# Designing a minibinder against a Streptomyces PRC-barrel protein

The target was a PRC-barrel domain containing protein from Streptomyces.

Target sequence: MSDSSRGQAPHGTAPPDAAEAKVDDLGVGALVVDESRQRLGRIMGCYLSRVHLRPPQGGTEWQVSPEYVRPARPEEIVSVPSQTRGRTS

Starting binder sequence: SPMSRSEYLMKQAIEIGKIAAKNPEAGKAKAAAIMAGLSEEEQDQFWENVVGYAEEFKKLLAKQ

Structure prediction before any mutation:
Amino acid sequence: MSDSSRGQAPHGTAPPDAAEAKVDDLGVGALVVDESRQRLGRIMGCYLSRVHLRPPQGGTEWQVSPEYVRPARPEEIVSVPSQTRGRTS
Amino acid sequence: SPMSRSEYLMKQAIEIGKIAAKNPEAGKAKAAAIMAGLSEEEQDQFWENVVGYAEEFKKLLAKQ
Repeated sequence: MSDSSRGQAPHGTAPPDAAEAKVDDLGVGALVVDESRQRLGRIMGCYLSRVHLRPPQGGTEWQVSPEYVRPARPEEIVSVPSQTRGRTS
Repeated sequence: SPMSRSEYLMKQAIEIGKIAAKNPEAGKAKAAAIMAGLSEEEQDQFWENVVGYAEEFKKLLAKQ
């Protein structure tokens, strides 16, 4: 069960799908942008060729095709909306 | 392990997407039942997830 640089068995040679590759590359928990929605999210994993994201502050998950997922840029990592429109009351 | 509300809703969206891929009206009816208990933002996101998985399941069915 260890995934190291061991010799490759001929068993189960199907190519990894793009969502698995994307999640392996960026990592669960990574801050990314869903470019189809222009929406910041945190990678939760993948399923059926879709990357699963959630809002960085929590909330409802959504899924997206891996081709729309890229790492967030520094200016996009403003994780908590610092709004002055409301106030504390 | 406990299942969060977000995980639960995602699993429901996946299952309903599977149904909708074969029978859109049945999928819509089942989605409506879940959505009745959700906020408007949750409803929008849930529906988007159902549609996304219905598309994926349609692709799988077409490959058979």

Nothing here was measured at the bench; every structure and every effect on binding is a computational prediction.

## Round 1: E15P/S39D

The first replacements were at binder E15, in helix 1, and S39, in a loop, neither in steady contact with the target. In silico, E15P/S39D raised affinity greatly, and the variant became the parent.

The new residues made no steady contact either, but the interface shifted. Binder M10 gained packing on target Q63, and binder E56 on target L48. Binder N49 moved a hydrogen bond from the backbone of target Q63 to its side chain and left target W62, while binder Y53 stopped packing on target H52. The benefit was presumably indirect, and neither replacement can be credited alone.

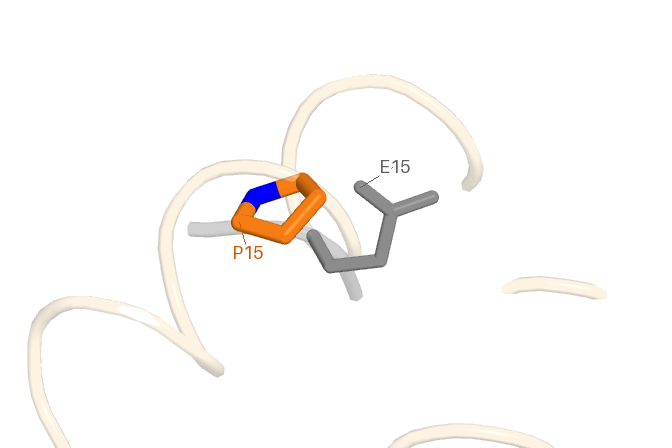
E15P, with the old side chain gray and the new one orange; target residues, blue in close-ups, are too distant to appear. Only one of the repeated predictions is pictured each time, with dashes for its possible hydrogen bonds; the text counts only contacts that most of the models share.

## Round 2: E56P

Binder E56, in helix 3, lay against target L48 and R50 and formed a salt bridge with the arginine. The E56P variant was predicted to bind far less strongly than the parent, and it had no reliable placement on the target. Proline removes both the negative charge and a backbone hydrogen bond of the helix, and either loss could have mattered.

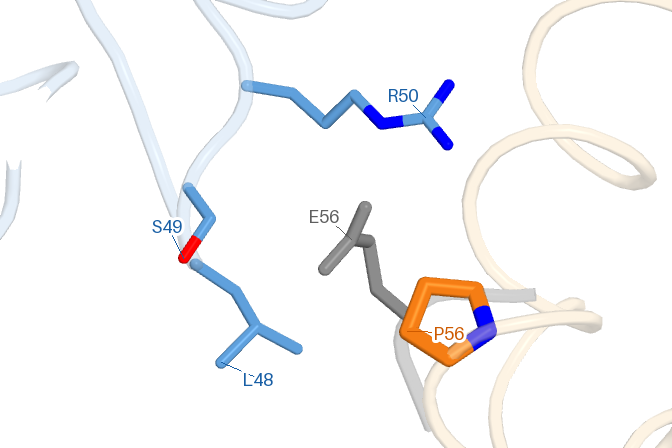
E56P laid onto the parent's pose, beside target L48, S49 and R50.

## Round 3: M10P

From helix 1, binder M10 nestled among target H52, E61, W62 and Q63. With proline there, the modelled binder associated much less readily than the parent. No convincing complex emerged, probably because proline cannot match methionine's reach and tends to distort a helix.

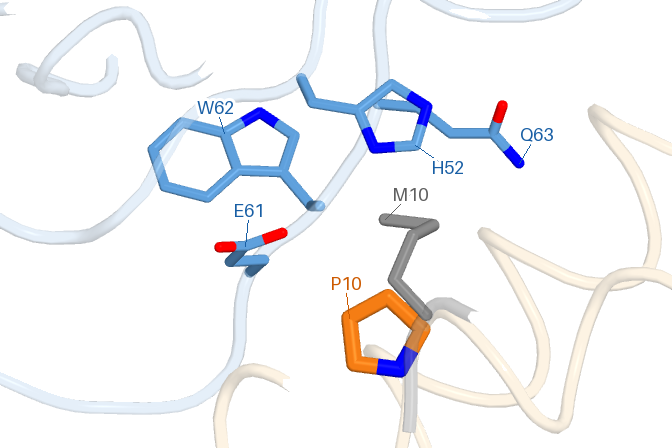
M10P with target H52, E61, W62 and Q63.

## Round 4: E56R/F57Y

These helix 3 neighbors both touched target L48, and binder E56 also paired with target R50. The prediction classed E56R/F57Y as strongly affinity-reducing, leaving the binding geometry uncertain. An arginine facing target R50 would plausibly be repelled, though the hydroxyl added at position 57 may also have contributed.

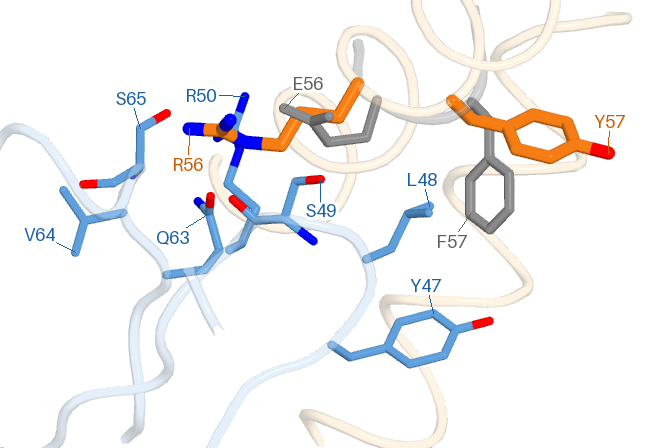
E56R/F57Y overlaid on the parent's pose, near target residues including Y47, L48, R50 and Q63.

## Round 5: G52E

Binder G52, in helix 3, made a hydrogen bond from its backbone to target R50. By computation, G52E lowered affinity, so the parent stayed.

The new glutamate formed a salt bridge with target R50 and rested on target Q63, but binder E55 lost its own bridge to that arginine. The new ion pair seems to have displaced an existing one rather than adding to it.

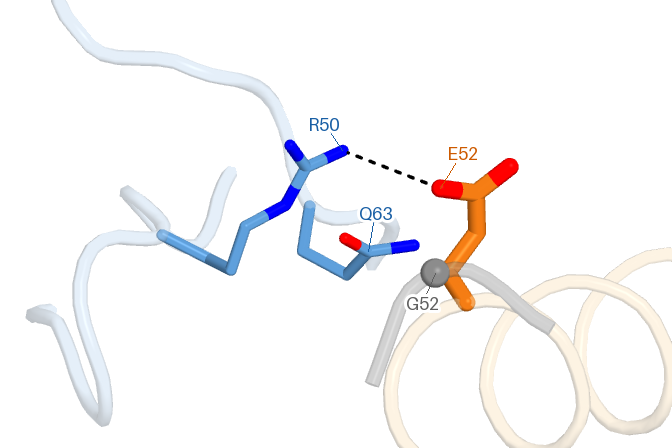
G52E with target R50 and Q63.

## Round 6: Y53P

Binder Y53, in helix 3, sat against target Y47, L48, R50 and Q63, with hydrogen bonds to target H52 and the backbone of Y47. The Y53P variant was expected to bind far more weakly, and its position on the target was unresolved. Losing the aromatic side chain and straining the helix were both likely costs.

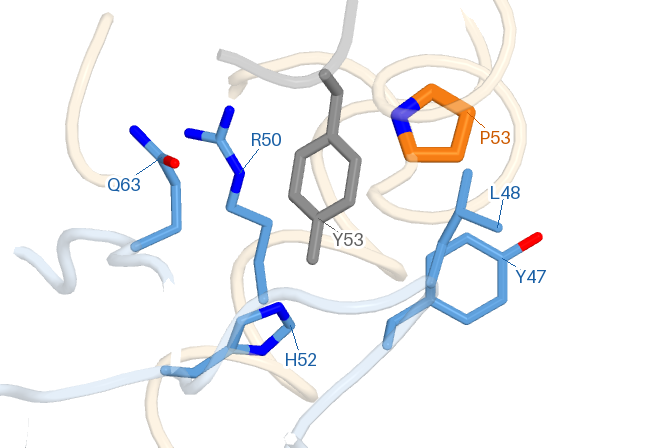
Y53P placed on the parent's pose, among target Y47, L48, R50, H52 and Q63.

## Round 7: E48T/E56Y

Each of these helix 3 glutamates paired with a target arginine: E48 with R37, and E56 with R50. The E48T/E56Y variant was modelled as associating far less readily than the parent, with no dependable bound structure. Neutral side chains cannot form those salt bridges, which may explain the drop, although the two effects cannot be separated.

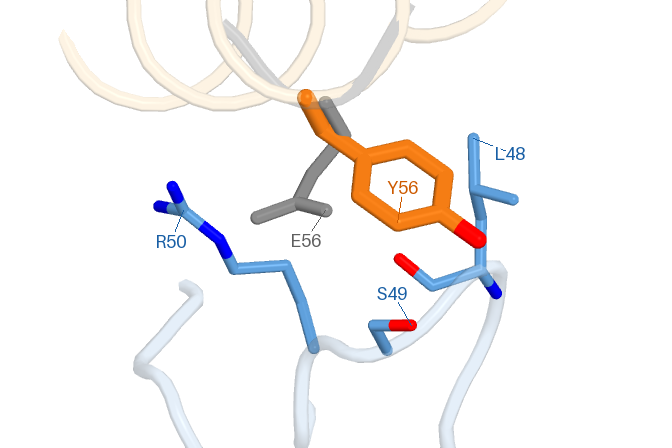
E56Y on the parent's pose, beside target L48, S49 and R50.

## Round 8: S6D/E42D

Binder S6, in helix 1, hydrogen-bonded to the backbone of target E61, while binder E42, in helix 3, only grazed target T60. Computationally, S6D/E42D came out as sharply affinity-reducing.

Binder D6 gained a salt bridge to target R54 and lay against G59 and T60, and binder D42 hydrogen-bonded to target T60. However, binder N49 lost its hydrogen bond and packing with target Q63. The new contacts perhaps drew the binder away from a more valuable one.

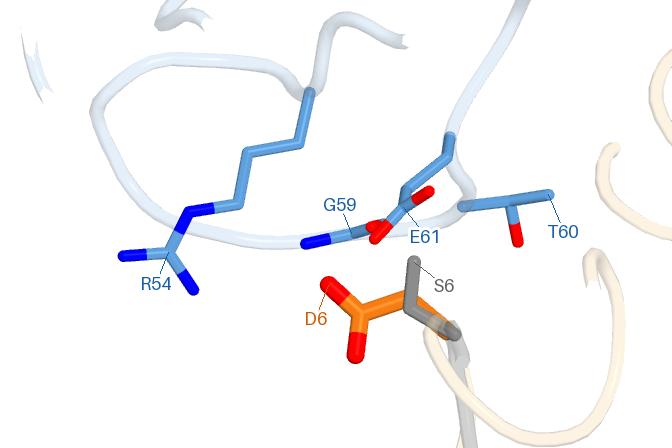
S6D with target R54, G59, T60 and E61.

## Round 9: L9N/Y53T

Binder L9, in helix 1, just brushed target T60, whereas binder Y53 engaged the patch around target Y47 and H52. In silico, L9N/Y53T cut affinity steeply, and no trustworthy binding mode remained. Threonine is probably too short to stand in for tyrosine, but asparagine, a poor helix former, could share the blame.

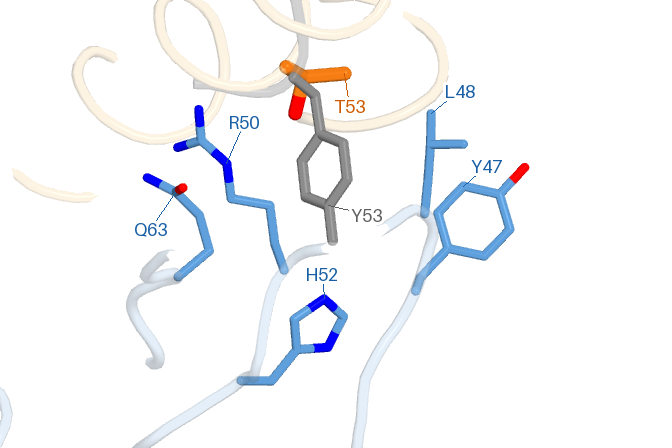
Y53T superimposed on the parent's pose, with target Y47, L48, R50, H52 and Q63.

## Round 10: F57L

Binder F57, in helix 3, made a hydrophobic contact with target L48. The F57L variant was predicted to bind much less strongly and could not be placed with confidence. Leucine is also hydrophobic and suits helices, so the size or flat shape of the ring was probably what counted.

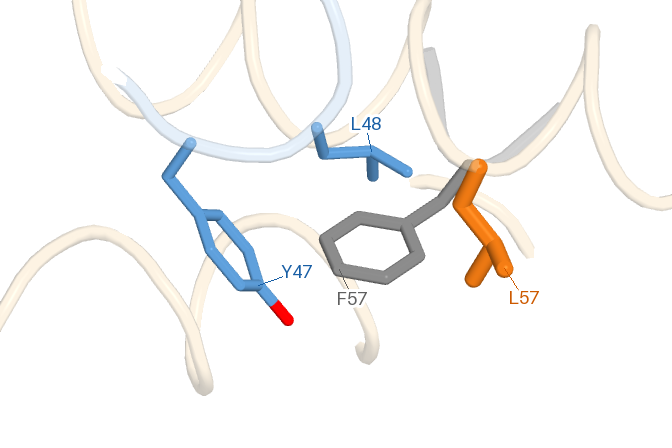
F57L laid onto the parent's pose, next to target Y47 and L48.

## Round 11: Y53F

This replacement kept the ring of binder Y53 and removed its hydroxyl, the group able to hydrogen-bond with target H52 and the Y47 backbone. As modelled, the variant associated far less readily than the parent, and its orientation was uncertain. The hydroxyl thus appears to anchor the ring in a way that packing alone cannot.

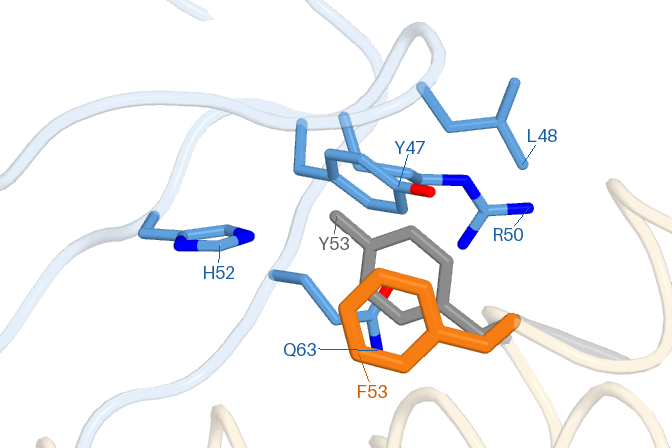
Y53F on the parent's pose, among target Y47, L48, R50, H52 and Q63.

## Round 12: E48W/E56D

In the parent, binder E48 and E56 formed salt bridges to target R37 and R50, respectively. E48W/E56D was computed to be severely affinity-reducing, with no well-defined complex. Tryptophan exchanges a charge for bulk, while aspartate keeps the charge on a shorter arm. Either could have spoiled an arginine pairing.

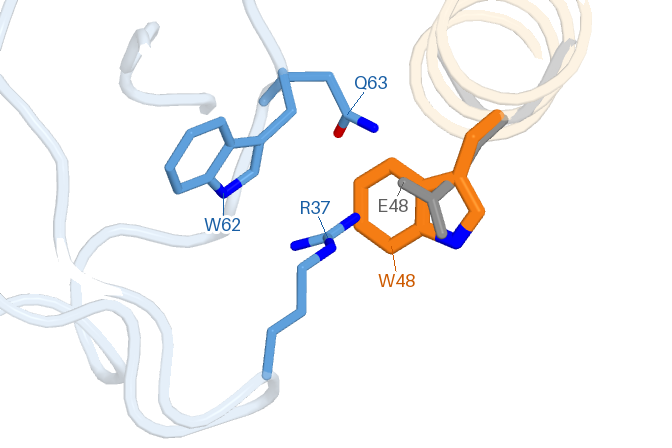
E48W overlaid on the parent's pose, with target R37, W62 and Q63.

## Round 13: A36K

Binder A36 sat in helix 2, with no lasting contact to the target. In the prediction, A36K raised affinity, and it joined E15P/S39D in the new parent.

The lysine made no lasting contact either, so the interface does not explain the gain. An effect on the binder's own fold or charge balance is possible.

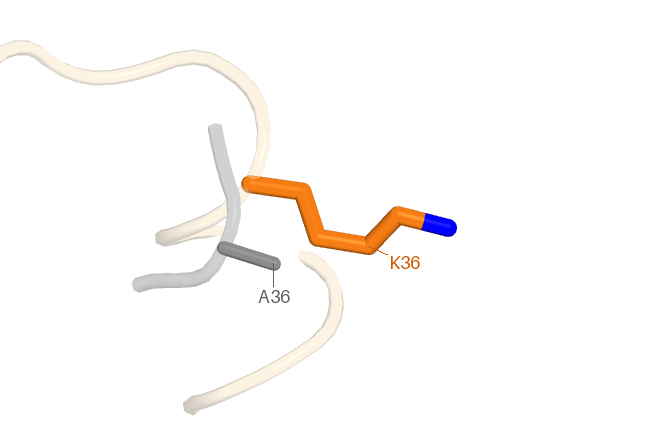
A36K, with no target residue near enough to be drawn.

## Round 14: E55P

Binder E55, in helix 3, shared target R50 with binder E56, each forming a salt bridge. The E55P variant was expected to bind far less strongly than the new parent, and it lacked a credible bound arrangement. Beyond removing the charge, proline probably disturbed the helix that carried most of the interface.

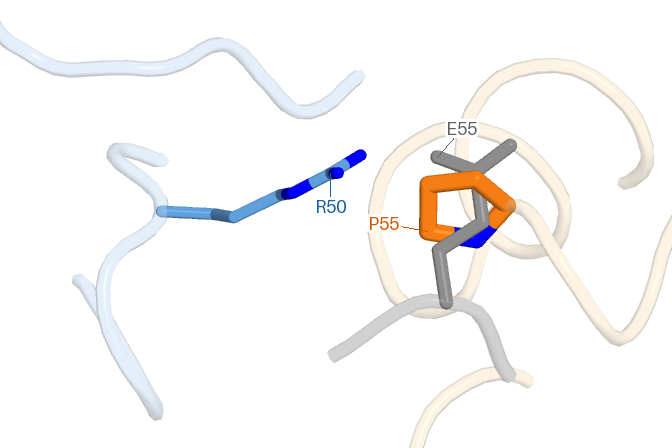
E55P placed on the parent's pose, beside target R50.

## Round 15: G52Q

In this parent, binder G52 made only glancing contact with target R50 and Q63. The G52Q variant was modelled as associating about as readily as the parent, and it was not carried forward.

Glutamine settled against both target residues. Binder E55 lost its salt bridge to target R50, as with G52E, but binder K59 also no longer held its positive charge near that arginine. Gains and losses may have roughly cancelled.

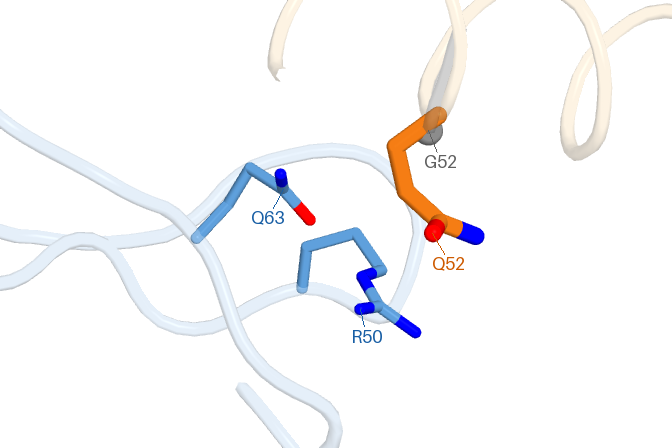
G52Q with target R50 and Q63.

## Round 16: Y53L

Leucine took the place of binder Y53, which both packed and hydrogen-bonded around target Y47 and H52. The prediction rated Y53L as heavily affinity-reducing and gave no clear binding geometry. Leucine offers neither ring nor hydroxyl, supporting the inference that hydrophobic bulk is not enough here.

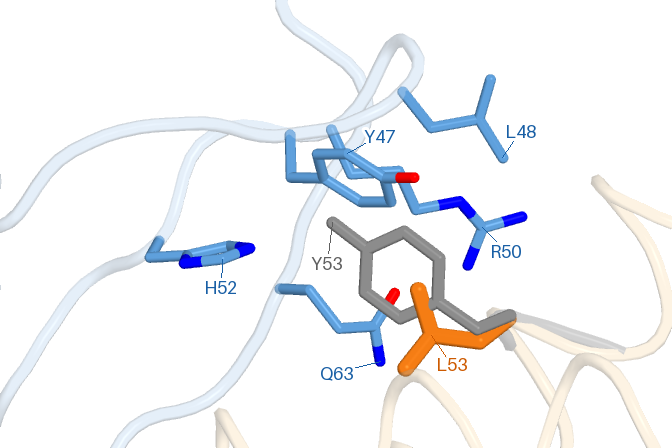
Y53L superimposed on the parent's pose, with target Y47, L48, R50, H52 and Q63.

## Round 17: F57L

Binder F57 still rested on target L48 when F57L was tried in the parent carrying A36K. In silico, affinity fell sharply, and the binder's placement was unreliable. The same result in two backgrounds strengthened the case for the larger aromatic side chain.

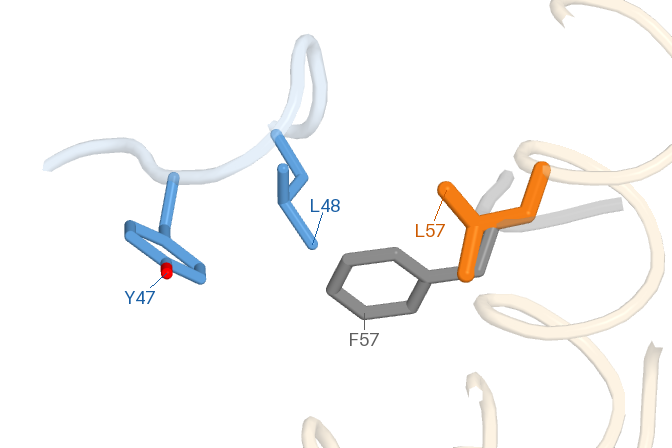
F57L with target Y47 and L48.

## Round 18: E56M

Methionine replaced binder E56, which touched target L48 and formed an ion pair with target R50. The E56M variant was predicted to bind far more weakly, without a convincing complex. Methionine is long, packs well and favors helices, so the missing negative charge was the likeliest cause.

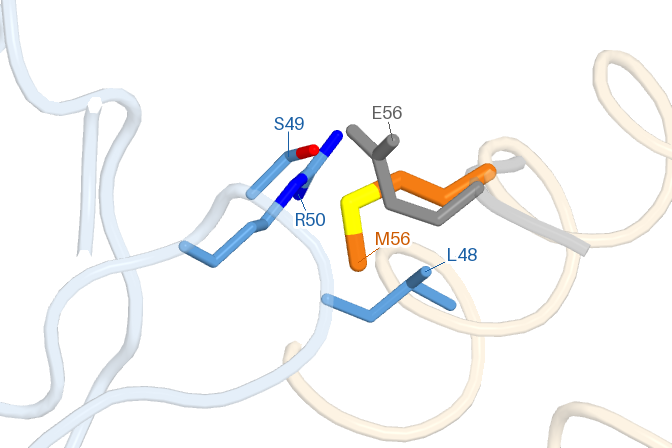
E56M laid onto the parent's pose, beside target L48, S49 and R50.

## What this target wants from a binder

The best design was E15P/A36K/S39D, which had a confidently modelled interface and was predicted to bind far better than the starting binder.

Final binder sequence: SPMSRSEYLMKQAIPIGKIAAKNPEAGKAKAAAIMKGLDEEEQDQFWENVVGYAEEFKKLLAKQ

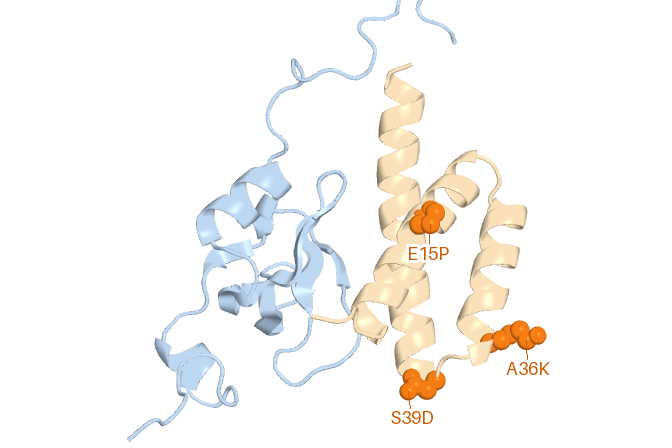
The final complex, with the target pale blue, the binder pale orange and the E15P/A36K/S39D side chains as orange spheres.

The predictions favor an interface carried by binder helix 3. Position 53 needs tyrosine, with a ring to lie against target Y47, L48, R50 and Q63 and a hydroxyl to reach target H52 and the Y47 backbone. Position 57 prefers phenylalanine to leucine against target L48, which binder L60 also touched.

They also favor acidic side chains facing the target's arginines. The evidence is clearest for glutamate at binder position 56, opposite target R50. Binder E55 paired with the same arginine, though one variant lost that bridge at no net predicted cost. Binder E48 paired with target R37 but was never replaced alone.

Along target T60 to Q63, the favored design used binder M10 and Q45 for packing and N49 for hydrogen bonds, while binder I14 covered target Y47. Of these, only M10 was replaced, and only by proline, so their exact requirements remain open.

The predictions argue against proline at helical contact positions, against trimming the two aromatic side chains and against neutralizing position 56. New salt bridges that cost existing contacts also fared poorly. All the retained replacements lay outside the contact surface, so the favored approach is to preserve that surface and look for gains elsewhere in the binder.